# Fitting a minibinder to a Nocardia DUF98 protein

The surface our binder covers, on a DUF98 domain-containing protein from Nocardia, pairs the target's N-terminal helix with neighboring strands and loops. It offers a greasy patch of leucine, valine and phenylalanine, along with positively charged arginine and lysine.

Target sequence: MTRLLEALVGRPLALDLTDQHIALGRDLDPTVRAALGCADADPVVVRRSTLITSDGAAVSWNCVAVVATDDELTALLTDEQLPIGHSLAAARRYLARTVLGAGVTRWPVSGDQEDLPCAYKESVLCDHRSTVVAHLHERFNPAYVPLDVAR

Starting binder, 67 residues: MEEKFDVEKLREELRKAIKEGAKALQKLSAALILIFGDELADGDEEIMEMLEEALREIRKRLEEAKQ

Predicted complex (target, then binder):
């Protein structure tokens, strides 16, 4: 997704990582836990970020939950400096993306678009064995990805 | 023979057409992000590059419409 968002805005995007910590499966939202298929006591890295332009404009707001897998893949998905899309591309790794749903929610980032309706997409990332390794909840700034509210 | 156009009305109609075209391009960009996304490419770098180029082209045309 990062590459498509960069193409959309015509500028590079950087990661603004707001929070990253280890939680347990029982602490996750039930829908996220079900999508990951993790047990109550399984460690899960929870990550919250925005993708920002050099001017600091937020293009997407992201919540990611990562289930521990091999060390290399876990490091790529939890990199504190690079967006996940950039980390995977640099390592020449591919994870299959399965969309769970899409719709409308509220833009949570402070600023001119705060609390305006925005598009969202929920997905899981799977490895080559079809094992779910991450859940993504992505919200898109309506200034860049507008909603069609008229039909 | 000459036909006279109402230049003010024609300018207004052109502005409306440009705005509707810009709305359609924005909807296409949203569709490329939301519906087609990188999951459509399914690891095919060539398709991914095509999606990126489509988005870049749409952005350029939207910027030209604002001038």
């Amino acid at each position: 997704m990062t590459r498509l968002l960069e193409a959309l805005v015509g500028r590079p995007l950087a990661l603004d990582l707001t929070d990253q910590h280890i939680a347990l499966g029982r602490d996750l939202d039930p829908t996220v836990r079900a999508a990951l298929g993790c047990a109550d006591a399984d460690p899960v890295v929870v990550r919250r970020s925005t993708l920002i332009t050099s001017d600091g404009a937020a293009v997407s707001w992201n919540c990611v939950a990562v289930v521990a897998t091999d060390d290399e893949l876990t490091a790529l998905l939890t990199d504190e400096q690079l967006p996940i899309g950039h980390s995977l591309a640099a390592a020449r790794r591919y994870l299959a993306r399965t969309v769970l749903g899409a719709g409308v929610t509220r833009w949570p980032v402070s600023g001119d678009q705060e609390d305006l309706p925005c598009a969202y997409k929920e997905s899981v990332l799977c490895d080559h064995r079809s094992t779910v390794v991450a859940h993504l909840h992505e919200r898109f700034n309506p200034a860049y990805v507008p909603l069609d509210v008229a039909r | 023979m000459e036909e006279k156009f109402d230049v003010e009305k024609l300018r207004e109609e052109l502005r409306k057409a440009i705005k509707e075209g810009a709305k359609a391009l924005q909807k296409l960009s949203a569709a490329l992000i939301l519906i087609f996304g990188d999951e459509l490419a399914d690891g095919d770098e060539e398709i991914m590059e095509m999606l990126e180029e489509a988005l870049r082209e749409i952005r350029k045309r939207l910027e030209e419409a604002k001038q």

At the outset, binder Ile33, Leu34 and Leu55 cover hydrophobic target residues including Leu4, Leu8 and Phe140, while acidic binder side chains pair with target Arg3, Arg97 and Lys121.

None of these binders was made or tested; every structure and outcome is a computed prediction. Each design applies script-chosen swaps to the incumbent, the best binder so far.

## 1. Ser29Tyr and Met48Val

Given Ser29Tyr and Met48Val, the binder is predicted to bind far worse. Binder Ser29, in a loop, only grazes target Leu8, while helical Met48 rests against target Arg3 and Leu4. The variant has no reliable modelled placement, so added bulk, lost packing or both could be responsible.

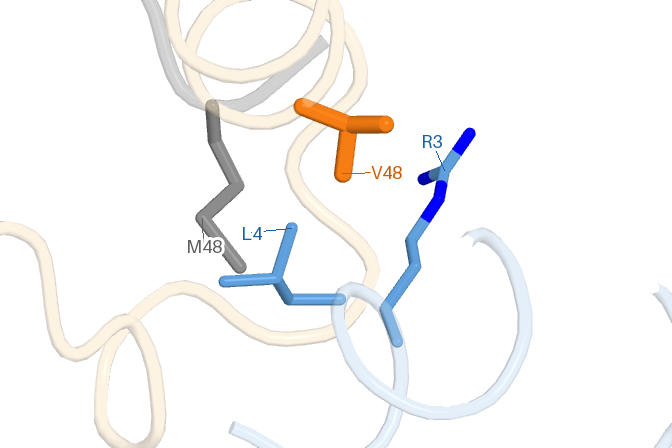
Met48Val, with the old side chain in gray, the new one in orange, and target Arg3 and Leu4 in blue. Dashes in these pictures mark polar contacts in a single prediction; the text goes by what most predictions agree on, which may be fewer bonds.

## 2. Asp38Glu

Against the incumbent, Asp38Glu is computed to bind far better. On the binder's third helix, aspartate already hydrogen-bonds to the backbone of target Met1 and forms a salt bridge with target Arg97. Glutamate keeps both, packs against that arginine and also pairs with target Lys121. Its extra carbon plausibly supplies the reach, though the binder also shifts, changing other contacts. This becomes the incumbent.

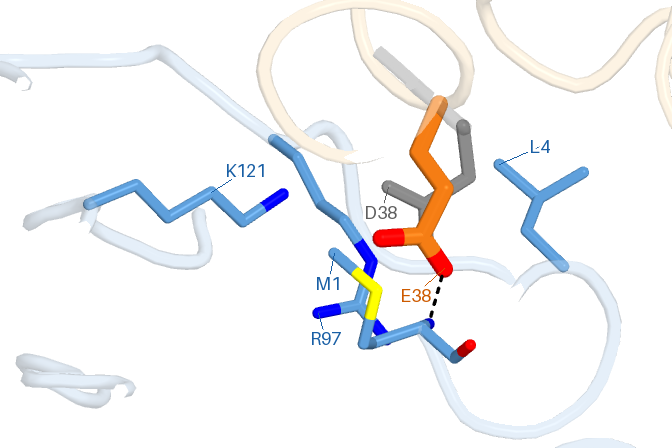
Asp38Glu beside target Met1, Leu4, Arg97 and Lys121.

## 3. Glu2Asn

The Glu2Asn variant is predicted to be much the stronger binder. Glutamate, in the binder's N-terminal tail, has no lasting partner, whereas asparagine hydrogen-bonds to target Thr105. Binder Glu3 and Phe5 also gain backbone hydrogen bonds to target Val104 and Ala102. The neutral amide seems to help fasten the tail along this target strand, and the swap is carried forward.

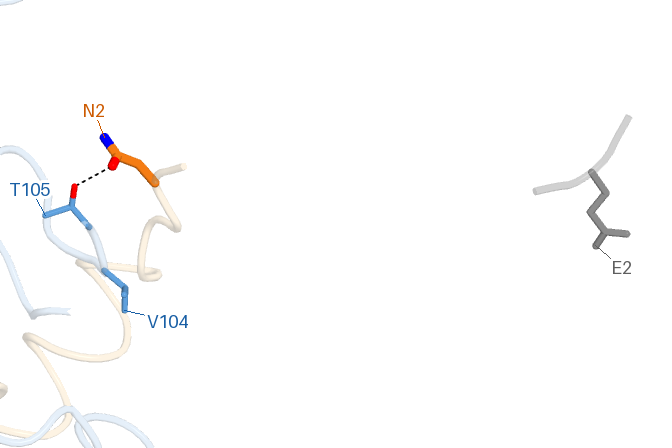
Glu2Asn near target Val104 and Thr105, with the old binder overlaid on the new pose.

## 4. Ser29Tyr

With Ser29Tyr alone, the binder is expected to bind far worse. The incumbent's serine now nestles against target Val149, and with tyrosine no convincing complex emerges. This loop position probably lacks room for an aromatic ring.

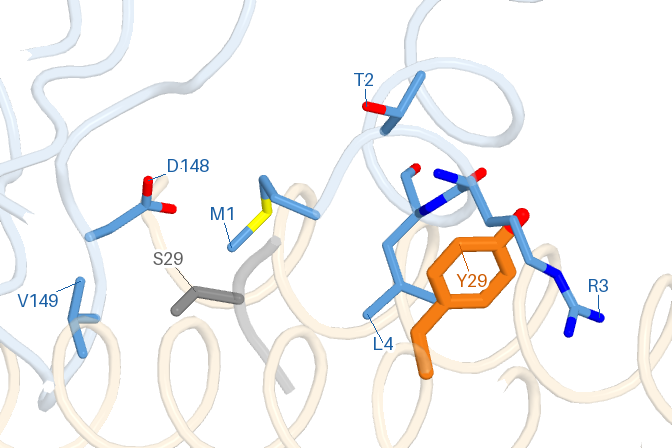
Ser29Tyr overlaid on the earlier pose, near target Met1 through Leu4, Asp148 and Val149.

## 5. Arg59Asn

Compared with the incumbent, Arg59Asn binds far worse in the prediction. From the binder's fourth helix, arginine lies across target Leu8, Val9 and Gly10 and hydrogen-bonds to the backbone of target Ala7. Asparagine is probably too short to do the same, and the variant cannot be placed with confidence.

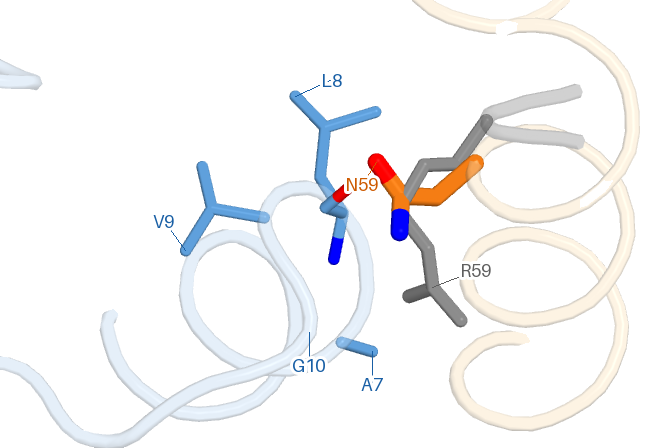
Arg59Asn beside target Ala7, Leu8, Val9 and Gly10.

## 6. Glu49Ile and Arg59Phe

The variant with Glu49Ile and Arg59Phe is modelled as a much weaker binder. Binder Glu49 only brushes target Arg3, so suspicion falls on losing Arg59's contacts at the end of the target helix. However, the variant has no dependable pose, and neither swap is isolated.

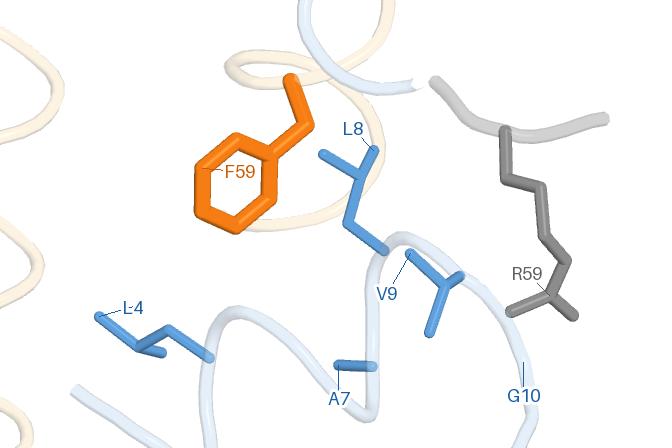
Arg59Phe overlaid on the earlier pose, near target Leu4 and Ala7 through Gly10.

## 7. Glu3Asp

Give the binder Glu3Asp and its predicted binding falls sharply. The charge is unchanged, yet the backbone bond to target Val104 disappears, the pose shifts, and the tail releases target Thr105 and Ala102. Aspartate is a poor strand former, which may explain why a side-chain change undoes backbone pairing.

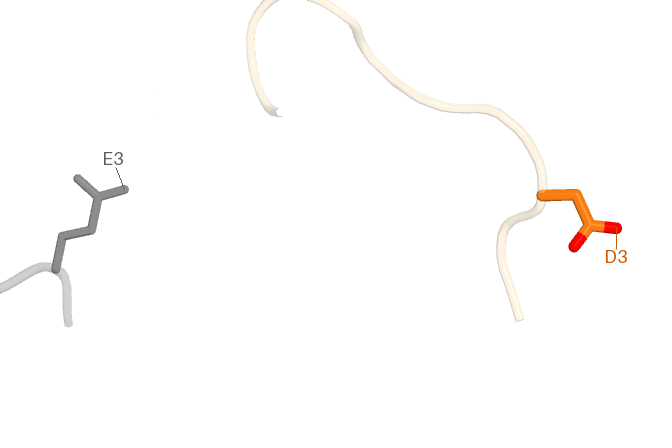
Glu3Asp, with the old binder overlaid on the new pose and no target residue close enough to draw.

## 8. Val7Ile and Asp42Glu

Together, Val7Ile and Asp42Glu are computed to bind worse than the incumbent. On the binder's first helix, valine touches target Gly101 and Ala102, but isoleucine finds no steady contact. In a binder loop, Asp42's hydrogen bond to target Tyr94 dwindles to a glancing touch. Either longer side chain could be the poorer fit.

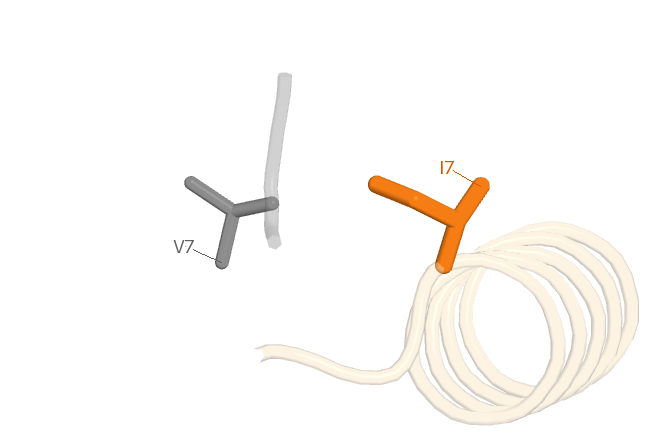
Val7Ile, with the old binder overlaid on the new pose and no target residue in drawing range.

## 9. Glu3Lys and Leu55Gln

The design with Glu3Lys and Leu55Gln is expected to be far weaker. The binder shifts, and its tail loses the hydrogen bonds to target Ala102, Val104 and Thr105. On the fourth helix, glutamine keeps leucine's contacts with target Ala7 and Leu8 but loses Leu4. Both the loose tail and a polar group on greasy surface may contribute.

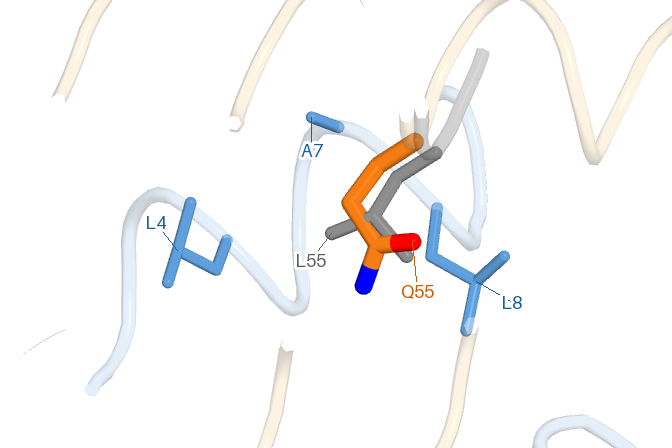
Leu55Gln facing target Leu4, Ala7 and Leu8.

## 10. Asn2Lys

If the binder takes Asn2Lys, it is predicted to bind worse. The hydrogen bond to target Thr105 goes, and lysine finds no replacement. Both long, charged residues tried here lack that bond, suggesting that a short amide fits better.

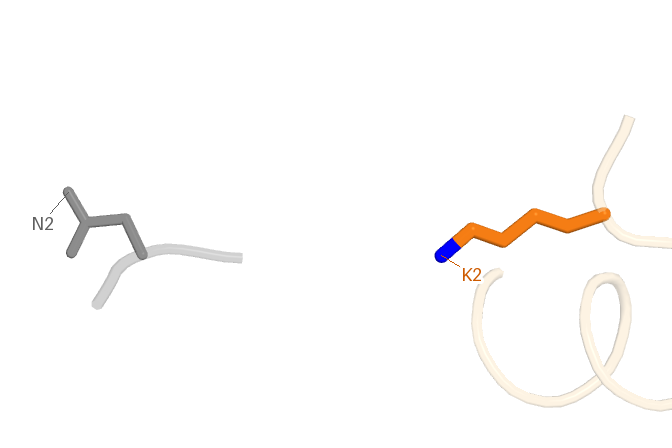
Asn2Lys, with the old binder overlaid on the new pose and no target residue near enough to show.

## 11. Glu38Ile and Arg59Met

Relative to the incumbent, Glu38Ile with Arg59Met is modelled to bind far worse. Isoleucine packs against target Met1, Leu4 and Arg97 but cannot make glutamate's hydrogen bond or salt bridge. Methionine keeps only target Leu8 of arginine's partners, and binder Asn2 releases target Thr105. Greasy contact apparently cannot make up for these combined losses.

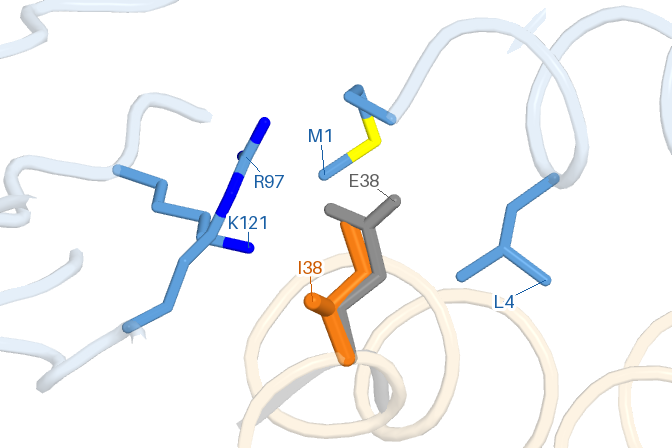
Glu38Ile among target Met1, Leu4, Arg97 and Lys121.

## 12. Leu34Tyr

The Leu34Tyr variant is predicted to be the weaker binder by a wide margin. Leucine, on the third helix, nests among target Met1, Leu4, Leu5 and Val145. Tyrosine instead meets target Ala102 and Ala119, while the binder shifts and its tail unpairs. The larger, polar-tipped ring seems ill suited to leucine's hydrophobic niche.

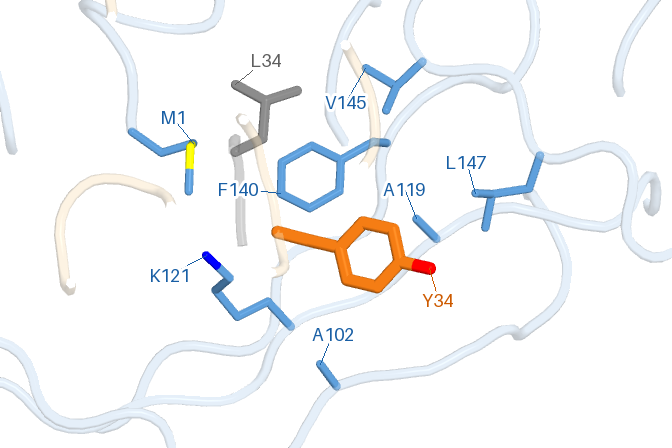
Leu34Tyr with surrounding target residues, including Met1, Ala102, Ala119, Lys121 and Val145.

## 13. Glu13Tyr and Glu52Arg

With Glu13Tyr and Glu52Arg, the binder is expected to bind about as well as before. Binder position 13 loses a salt bridge to target Arg151. Position 52 still lies against target Arg3 and Ala7, but trades its salt bridge for a like-charge encounter. The contacts do not explain this tolerance, although exposed salt bridges often contribute little. The incumbent stays.

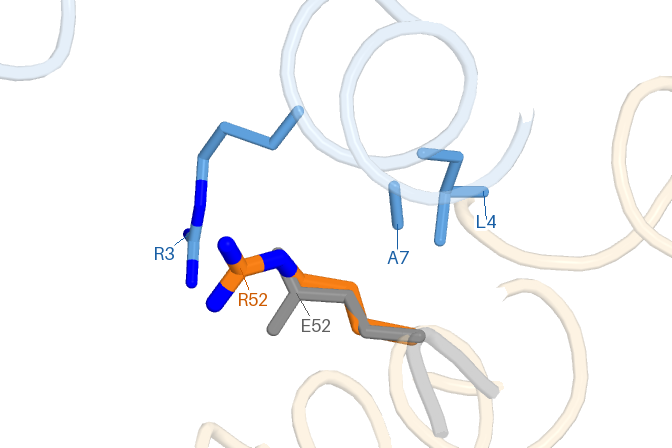
Glu52Arg beside target Arg3, Leu4 and Ala7.

## 14. Phe5Ile

Against the incumbent, Phe5Ile is computed to bind worse. Phenylalanine spreads over target Ala102, Gly103, Val104 and Val149, while isoleucine holds no lasting contact. The pose shifts and the tail's hydrogen bonds vanish, suggesting that the broad ring helps anchor the whole segment.

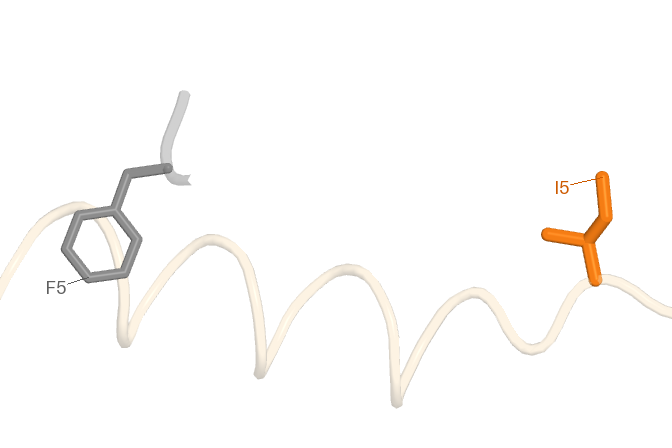
Phe5Ile, with the old binder overlaid on the new pose and no target residue close enough to appear.

## 15. Leu55Lys

The Leu55Lys variant is predicted to be a far weaker binder. Lysine touches the same target residues as leucine, Leu4, Ala7 and Leu8, so the likely cost is holding a charge against nonpolar surface. The binder's tail also rearranges its contacts, losing Asn2's bond to target Thr105.

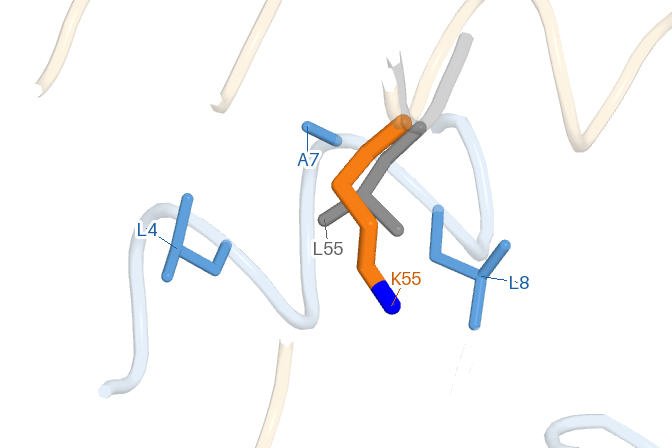
Leu55Lys against target Leu4, Ala7 and Leu8.

## 16. Leu34Phe

Given Leu34Phe, the binder is expected to bind worse. Phenylalanine stays among target Leu4, Leu5 and Val145 and reaches Phe140, but loses target Met1 and the backbone bond to target Lys121. The penalty is milder than tyrosine's, consistent with a hydrophobic site that prefers leucine's size and shape.

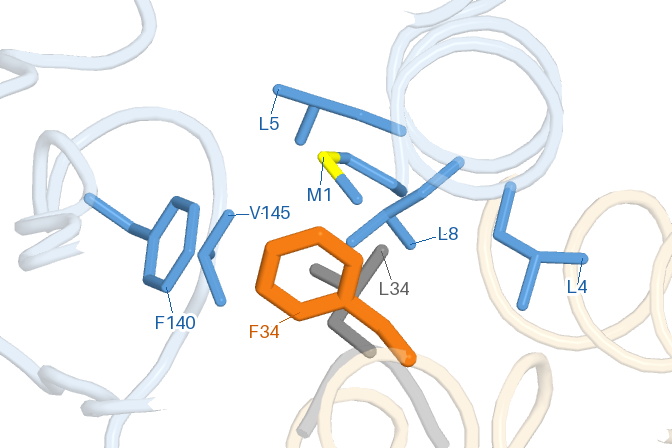
Leu34Phe among target Met1, Leu4, Leu5, Leu8, Phe140 and Val145.

## 17. Glu3Ile and Asp42Gly

Versus the incumbent, Glu3Ile with Asp42Gly is modelled to bind better. Isoleucine, a good strand former, keeps the backbone bond to target Val104 and adds packing against it. Glycine gives up aspartate's hydrogen bond to target Tyr94. Elsewhere, binder Ile35 gains contact with target Val99, and binder Leu34 loses its bond to target Lys121. A snugger tail is a plausible explanation, but neither swap is tested alone. Both are kept.

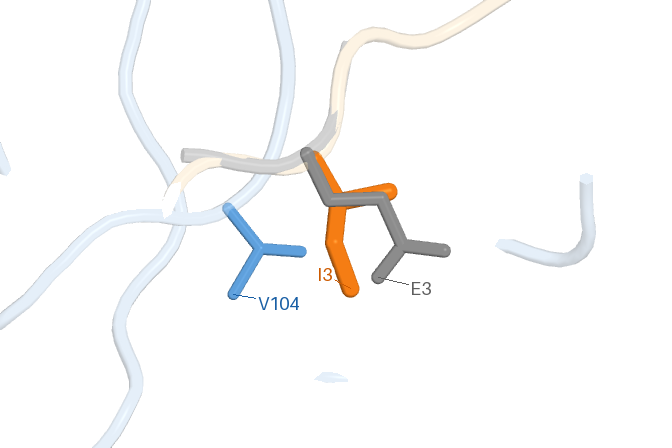
Glu3Ile alongside target Val104.

## The resulting binder

The best design carries Glu2Asn, Glu3Ile, Asp38Glu and Asp42Gly. It has a confidently modelled interface and is predicted to bind far better than the starting binder.

Final sequence: MNIKFDVEKLREELRKAIKEGAKALQKLSAALILIFGEELAGGDEEIMEMLEEALREIRKRLEEAKQ

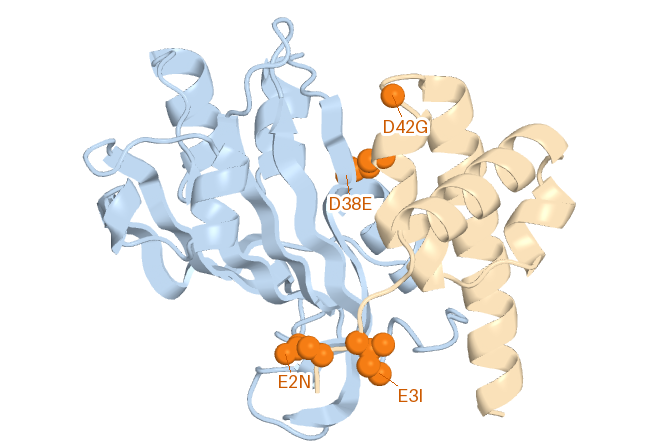
The final complex, with the target in pale blue, the binder in pale orange and the changed side chains as orange spheres.

## What this target wants

The predictions favor leucine at binder positions 34 and 55, against the target's N-terminal helix. Beside this hydrophobic core, they favor long, charged side chains: glutamate at 38, reaching target Met1 and Arg97, and arginine at 59, lying across the helix's end.

They also favor a binder tail paired with the target strand from Ala102 to Thr105. That means a short amide at position 2, a strand-compatible residue such as isoleucine at 3, and phenylalanine's ring at 5.

The binder changes to avoid, on the same computed evidence, are aromatic rings at 29 or 34, a positive charge at 55, a short side chain at 59, and swaps that loosen the tail, even one as modest as glutamate to aspartate at position 3.